# Fitting an antibody to the charged loops of a DUF222 protein

The target was a DUF222 domain-containing protein from Rathayibacter, possibly a single domain of it: MGTIDACRLLADRVEALAASDPPPRALIRAVARDIAGIRGGFLGPLDLLSGGRNRIRGRGFAEPYDDDTRGQARHFAGVAGATLHLGGPLAHLLLRTVGGDAAGSADDRLTRRAVEWSRLLRRGRLPVGDAGEWIRREICDCG

The starting binder was an antibody Fv: VH: QVQLQQSGAELVKPGASVKLSCKASGYIFEDANIYWVKQRPGQGLEWIGEIDPENGVTNFNEKFKSKATLTVDKSSSTAYMQLSSLTSEDSAVYYCTRGRRFGYWGQGTLVTVSA VL: DIQMTQSPASLSVSVGETVTITCRASENIYIKLAWYQQKQGKSPQLLVYAANILGDGVPSRFSGSGSGTQYSLKINSLQSEDFGSYYCQHYYSKPFTFGGGTKLEIK

Predicted starting complex, target first:
Amino acid sequence: MGTIDACRLLADRVEALAASDPPPRALIRAVARDIAGIRGGFLGPLDLLSGGRNRIRGRGFAEPYDDDTRGQARHFAGVAGATLHLGGPLAHLLLRTVGGDAAGSADDRLTRRAVEWSRLLRRGRLPVGDAGEWIRREICDCG
Amino acid sequence: QVQLQQSGAELVKPGASVKLSCKASGYIFEDANIYWVKQRPGQGLEWIGEIDPENGVTNFNEKFKSKATLTVDKSSSTAYMQLSSLTSEDSAVYYCTRGRRFGYWGQGTLVTVSA
Amino acid sequence: DIQMTQSPASLSVSVGETVTITCRASENIYIKLAWYQQKQGKSPQLLVYAANILGDGVPSRFSGSGSGTQYSLKINSLQSEDFGSYYCQHYYSKPFTFGGGTKLEIK
Repeated sequence: MGTIDACRLLADRVEALAASDPPPRALIRAVARDIAGIRGGFLGPLDLLSGGRNRIRGRGFAEPYDDDTRGQARHFAGVAGATLHLGGPLAHLLLRTVGGDAAGSADDRLTRRAVEWSRLLRRGRLPVGDAGEWIRREICDCG
Repeated sequence: QVQLQQSGAELVKPGASVKLSCKASGYIFEDANIYWVKQRPGQGLEWIGEIDPENGVTNFNEKFKSKATLTVDKSSSTAYMQLSSLTSEDSAVYYCTRGRRFGYWGQGTLVTVSA
Repeated sequence: DIQMTQSPASLSVSVGETVTITCRASENIYIKLAWYQQKQGKSPQLLVYAANILGDGVPSRFSGSGSGTQYSLKINSLQSEDFGSYYCQHYYSKPFTFGGGTKLEIK
């Protein structure tokens, strides 16, 4: 209870980054950098291989996405960043192999949602101004 | 694939100490606490304590606070439990687990304390 | 410390039957309850957490229920691979404590 609500912080950070109304890919890149330490450009693949950085260490994810660790914000943001380099299907495959996501696990479910979030933004089906609220509504444990 | 690989069985004399290891793989070691559980033959399970691998902070079942010492080595992703002043009551299988709902278990280490 | 009282201590049943194992906490644990299965010679494995959420890969014939101080694990259409010991455990407050176990034997 007194621990950091990392899911809410993730959503709040996304909302803050979206305040300047950036293009979808720029928002996703900023989120991956600020939350998971995944840099843009050719350095991004190197950061993904290293597992990124755990900039928001905490809990607060809804049960389907809770792997009982404090790293799920990094997982979400990192996967979203990976979609910029690899596209959704290949990003998902990479996380299944390198990230150790077992099929049907909480990590696998969170990966699918992060890919979906990225795709909705990039295709214009989710406005960047709503990106944080989508996370709050769909991913976080909001009682 | 999350795995917790524990050290092999120990046969020790009363009064001695033993140090058990639990090597974690398949996830980022610092992201979840490692818990230790005792199971005596034919008996149930007892929670011993836990350690946060990021900062080394521990929490113990009071029953085991003077018996067990928990440490980690981040560089090898390995957690350790040292049991001191062994008696026959300490003969048991000891498990390490990851996460507070004990979703992943090591294979267990049998400790036998024999005169 | 919160005491977990588990019943029955043992049970002998046939394949295909439905089994219910109960667990009573000495105080409210606010659904912070897990169930584990331990087959002979093996480590425990998580079946249910948060009283009613199945662990990854757990067959749907297992289900958990309860709230407050009263909790149950139900196994529908028992299979031969389900024999072994079952334990409940709360993770509401420290120390985390386990029920005494239920040994499930196939008739």

The structures and binding outcomes described here are all computational predictions, and none has been tested experimentally. Residues are numbered sequentially along each chain. Antibody residues are labelled heavy or light, and all others belong to the target.

The site consisted mostly of charged loops. Heavy CDR-H1 and CDR-H2 faced a basic patch of Arg57, Arg70 and helical Arg74. CDR-H3 met the acidic run from Asp66 to Asp68, while the light chain reached Glu63, Ser105 and Arg109.

## The heavy-chain loops

Round 1 combined heavy Ile28→Trp and heavy Ala32→Gln in CDR-H1. The isoleucine had rested against Arg74, and the alanine against Thr69. The variant was expected to be a weaker binder than the start, and it could not be placed reliably. Either larger side chain may have crowded the interface.

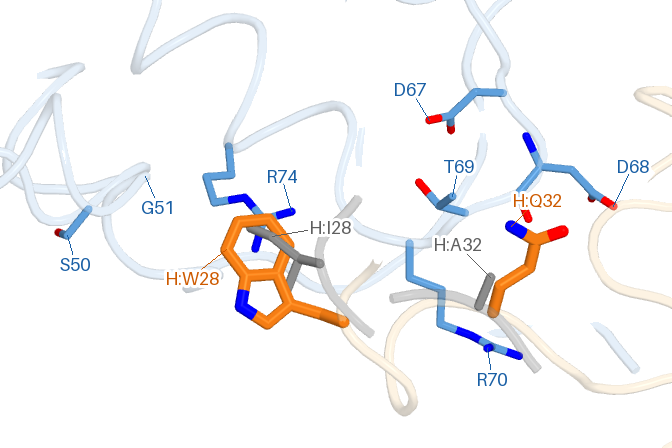
Heavy Ile28→Trp and Ala32→Gln near Thr69, Arg70 and Arg74, with old side chains gray, new ones orange and target residues blue. The close-ups each come from a single predicted structure, whose polar contacts are dashed; only those that persist from model to model count as bonds in the text.

Round 2 paired heavy Pro53→Ala, which had grazed Arg70, with heavy Arg101→Tyr. That CDR-H3 arginine had formed salt bridges with Asp66 and Asp68, along with backbone hydrogen bonds. A much weaker binder was expected, and its position was uncertain. Losing a positive charge beside the aspartates was a plausible cause, though the proline may also have mattered.

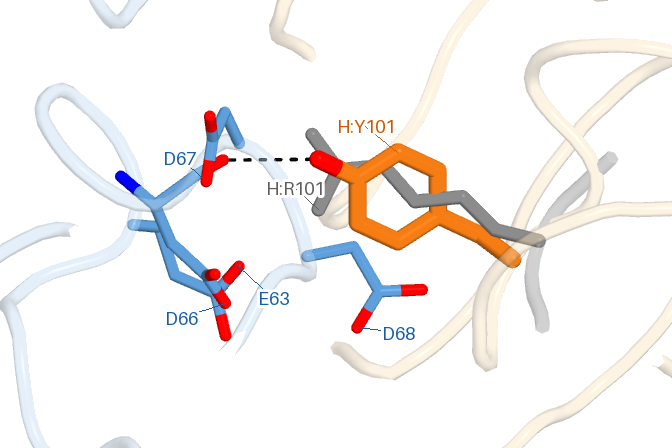
Heavy Arg101→Tyr with Glu63, Asp66, Asp67 and Asp68.

In round 3, heavy Asn33→Asp altered a CDR-H1 hydrogen-bond partner of Arg70, and light Tyr49→Val replaced a framework residue that brushed Glu63. This design was expected to be a stronger binder and became the running best. Heavy Asp33 formed salt bridges with Arg59 and Arg70, while the valine made no lasting contact. Heavy Arg100 and heavy Arg101 gained salt bridges to Asp66 and Glu63, respectively, although some contacts elsewhere disappeared. Placing a carboxylate between arginines may have contributed to the gain.

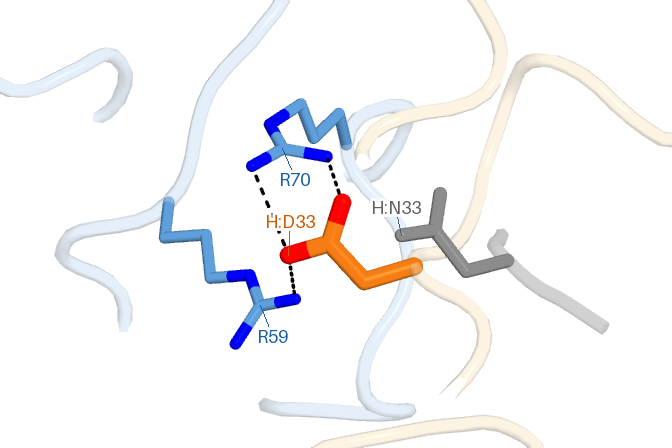
Heavy Asn33→Asp with Arg59 and Arg70.

## Glu63 and the neighbouring aspartates

Round 4 tried light Lys32→Thr and light Tyr91→Gly. The CDR-L1 lysine had made salt bridges with Glu63 and Asp141, and the CDR-L3 tyrosine had lain against Glu63 and hydrogen-bonded to it. The pair was expected to make a weaker binder than the running best. No dependable arrangement emerged, perhaps because neither short replacement could hold Glu63.

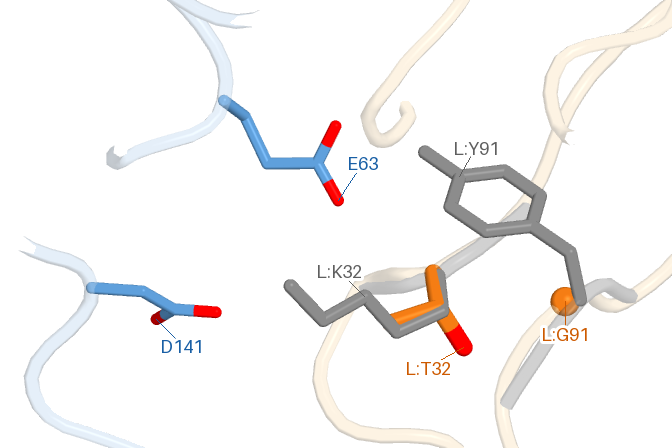
Light Lys32→Thr and Tyr91→Gly, overlaid on the earlier design's pose, with Glu63 and Asp141.

Round 5 made only heavy Arg101→Asn, at a residue then forming salt bridges with Glu63 and Asp68 and hydrogen-bonding to the Asp66 backbone. The expectation was a far weaker binder, with no well-defined placement. This isolated the arginine's importance: asparagine can donate hydrogen bonds, but it apparently lacked the necessary reach and charge.

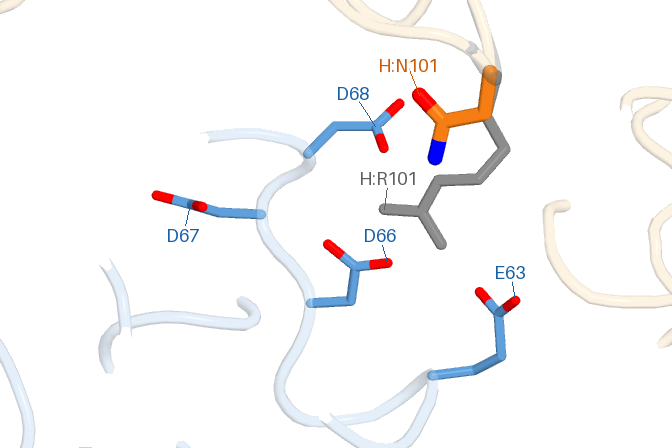
Heavy Arg101→Asn with Glu63, Asp66, Asp67 and Asp68.

## CDR-H2 and the light-chain edge

Round 6 brought heavy Asp52→Tyr, at a CDR-H2 salt bridge to Arg70, together with light Ser93→Asn, which had no consistent target partner. The result was expected to be a stronger binder, and both substitutions were kept. Heavy Tyr52 lay against Arg70, heavy Asp31 gained a salt bridge to Arg57, and light Asn93 stayed out of steady contact. An aromatic ring can pack well against arginine, which may have helped where acids were already plentiful.

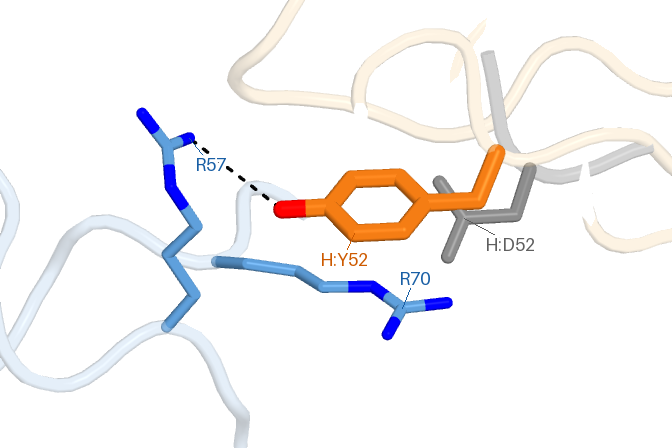
Heavy Asp52→Tyr with Arg57 and Arg70.

In round 7, light Val49→Tyr restored the original residue at a position lacking stable contact, and light Ala50→Gly trimmed a CDR-L2 side chain resting on Glu63. Expected to be a stronger binder, this became the running best. Light Tyr49 now hydrogen-bonded to Arg109, and the glycine only skimmed Glu63. Heavy Arg100 gained a salt bridge to Glu63, and heavy Arg101 one to Asp66. The tyrosine's reach, the room left by glycine, or both could have been responsible.

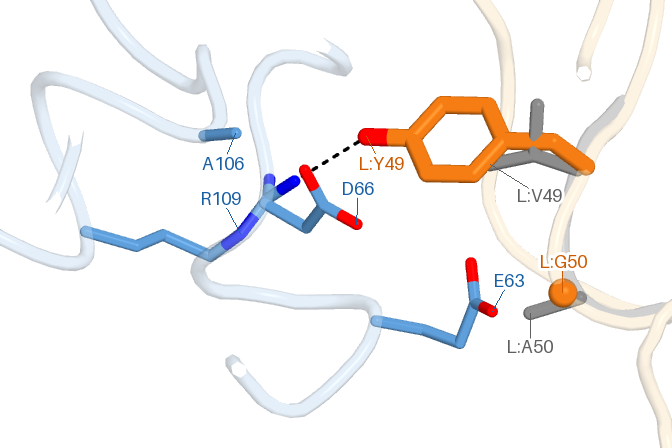
Light Val49→Tyr and Ala50→Gly with Glu63, Asp66, Ala106 and Arg109.

## Where the acidic and basic patches meet

Round 8 joined heavy Gly99→Asp, at a slight contact with Asp68, to heavy Arg101→Asn, whose arginine was engaging Glu63, Asp66 and Asp68. The variant was expected to be a far weaker binder and had no trustworthy pose. The asparagine had been costly alone, so any extra repulsion between heavy Asp99 and Asp68 remained conjecture.

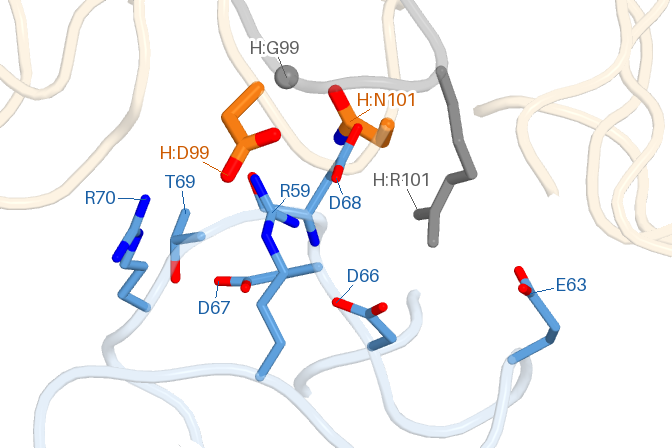
Heavy Gly99→Asp and Arg101→Asn, overlaid on the earlier design's pose, with Glu63, Asp66 and Asp68.

Round 9 took the ring away from Arg70 with heavy Tyr52→Asp and added light Tyr30→Gly, which had lightly touched Gly143. A weaker binder was expected. Heavy Asp52 formed a salt bridge with Arg57, but heavy Asp31 lost its own, and heavy Arg100 lost its bridge to Glu63. The glycine had no regular partner. The aspartates may have competed for Arg57, although the light-chain change could have contributed.

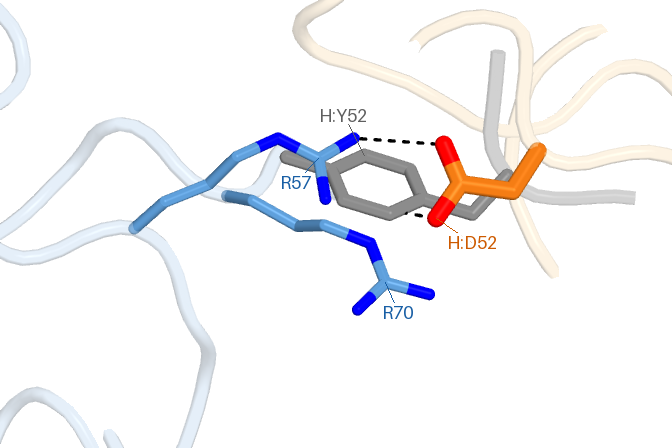
Heavy Tyr52→Asp with Arg57 and Arg70.

Round 10 tested light Tyr91→Arg alone, replacing the ring and hydroxyl that held Glu63. It was expected to be a much weaker binder. The arginine did form a salt bridge with Glu63, but heavy Arg100 lost its bridges to Glu63 and Asp66. The extra charge seemingly displaced existing interactions while sacrificing the tyrosine's fit.

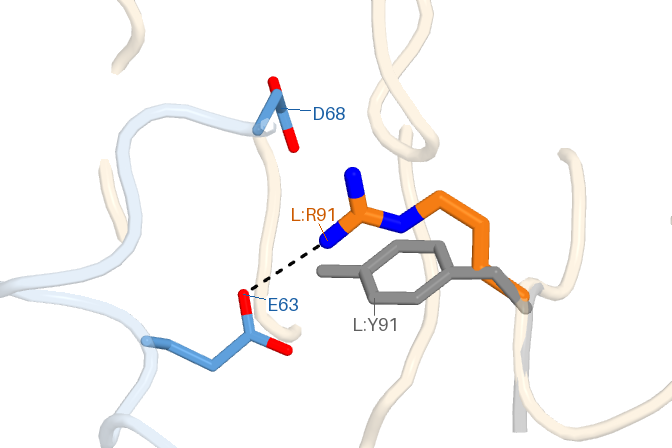
Light Tyr91→Arg with Glu63 and Asp68.

Round 11 coupled heavy Tyr35→Arg, marginally in contact with Arg59, with light Lys32→His, at the link between Glu63 and Asp141. This was expected to be a far weaker binder, and its placement was unresolved. The new arginine may have repelled Arg59, and the shorter, mostly neutral histidine probably could not replace lysine's salt bridges.

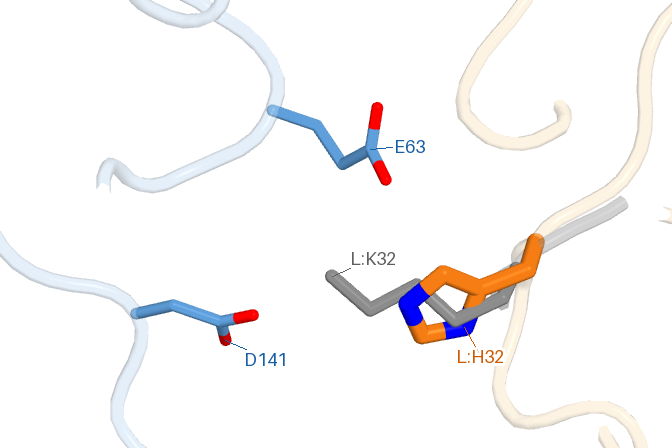
Light Lys32→His with Glu63 and Asp141.

Round 12 made heavy Phe102→Ser, at a CDR-H3 position that just reached Asp68. The design was expected to be a stronger binder and took over as the running best. Serine's contact was equally faint, while salt bridges from heavy Arg100 to Glu63 and from heavy Arg101 to Asp68 disappeared. The contacts did not explain the gain.

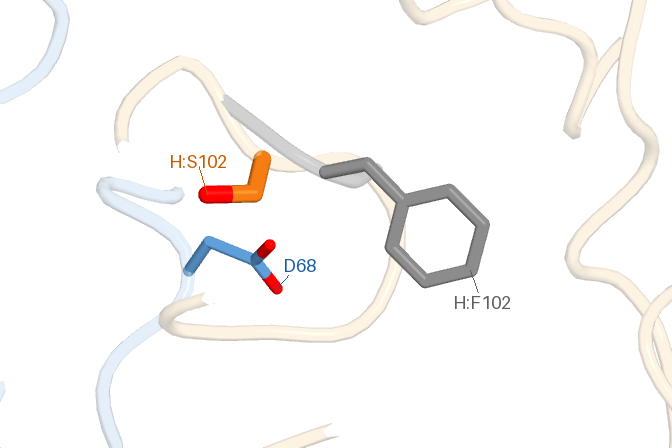
Heavy Phe102→Ser with Asp68.

## The partners of Arg57 and Glu63

Round 13 combined heavy Asp31→Gln and heavy Arg100→His. The aspartate had made salt bridges with Arg57 and Arg74 and a hydrogen bond to Asn54. The arginine had paired with Asp66 and Asp68, despite lying against the like-charged Arg59. The variant was expected to be a weaker binder. Both replacements kept backbone hydrogen bonds and the histidine still touched Arg59, but the salt bridges vanished, as did heavy Asp33's to Arg59. Lost charge pairing on either side was the likely cost.

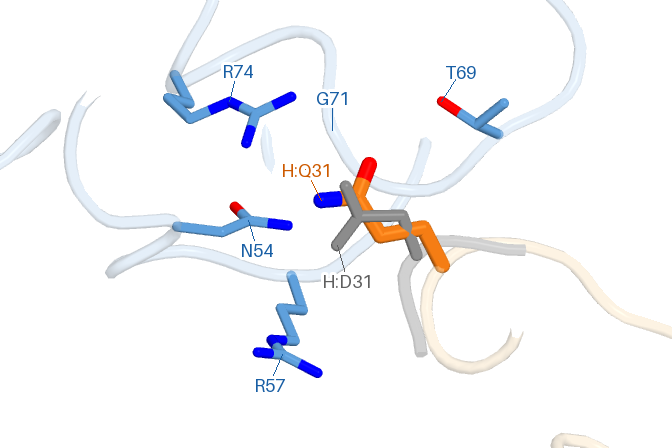
Heavy Asp31→Gln with Asn54, Arg57 and Arg74.

Round 14 put heavy Tyr52→Gln alongside light Tyr91→Arg. The heavy-chain ring had nestled against Arg57 and Arg70, hydrogen-bonding to Arg57, while the light-chain ring held Glu63. A much weaker binder was expected, with no convincing fit to the target. Since light Arg91 had already been damaging alone, the glutamine's share was unclear.

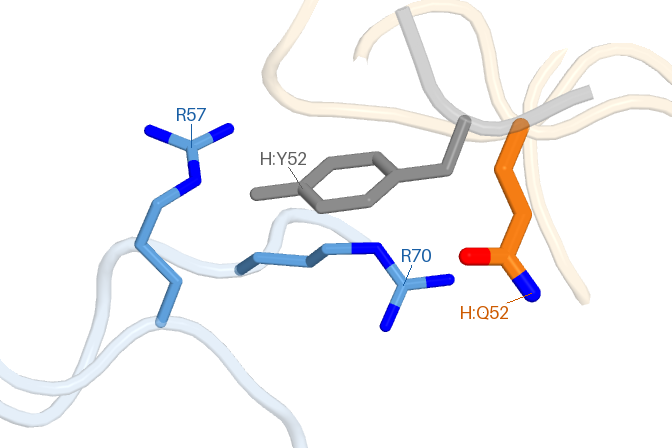
Heavy Tyr52→Gln with Arg57 and Arg70.

Round 15 introduced light Lys32→Ser and light Tyr91→Glu, changing side chains that converged on Glu63, with the lysine also reaching Asp141. The pair was expected to give a far weaker binder, and the complex could not be modelled with confidence. Removing a positive charge and setting an acid beside Glu63 probably made this region repulsive.

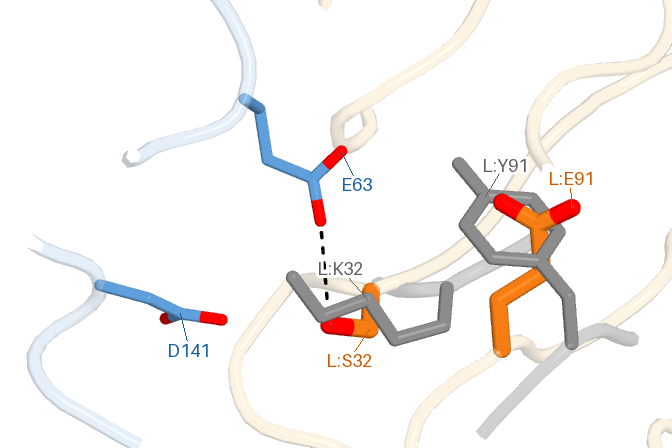
Light Lys32→Ser and Tyr91→Glu with Glu63 and Asp141.

## The interface as a whole

The best design overall came from round 12: VH: QVQLQQSGAELVKPGASVKLSCKASGYIFEDADIYWVKQRPGQGLEWIGEIYPENGVTNFNEKFKSKATLTVDKSSSTAYMQLSSLTSEDSAVYYCTRGRRSGYWGQGTLVTVSA VL: DIQMTQSPASLSVSVGETVTITCRASENIYIKLAWYQQKQGKSPQLLVYGANILGDGVPSRFSGSGSGTQYSLKINSLQSEDFGSYYCQHYYNKPFTFGGGTKLEIK

It carried heavy Asn33→Asp, Asp52→Tyr and Phe102→Ser, plus light Ala50→Gly and Ser93→Asn. It was expected to be a far stronger binder than the start, and its interface was modelled with confidence.

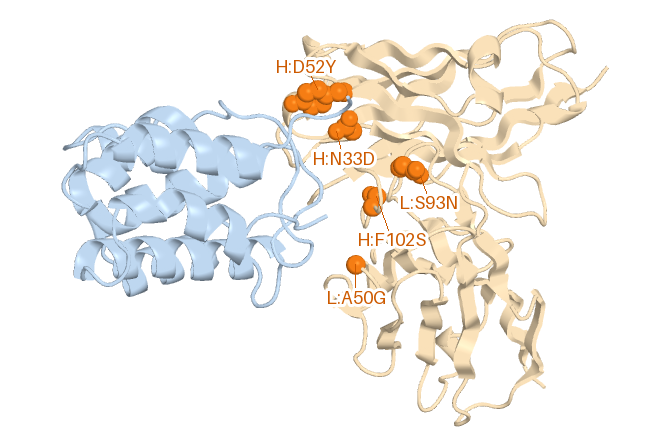
The final complex, with the target pale blue, the binder pale orange and side chains that differ from the start as orange spheres.

The predictions favored matching each charged patch with its opposite. The target's arginines suited acids at heavy 31 and 33, with tyrosine at heavy 52 lying against Arg57 and Arg70. The acidic loop suited arginines at heavy 100 and 101, of which only 101 was changed on its own. Around Glu63, the preferred partners were light Tyr91 and light Lys32, though the lysine was never changed alone. Light Tyr49 supplied a hydrogen bond to Arg109, and small residues suited light 50 and heavy 102.

The predictions argued against neutralizing these charged positions, replacing light Tyr91 with a charged residue and, more tentatively, enlarging heavy 28 and 32 together. A new salt bridge was a poor trade when it came at a neighbour's expense.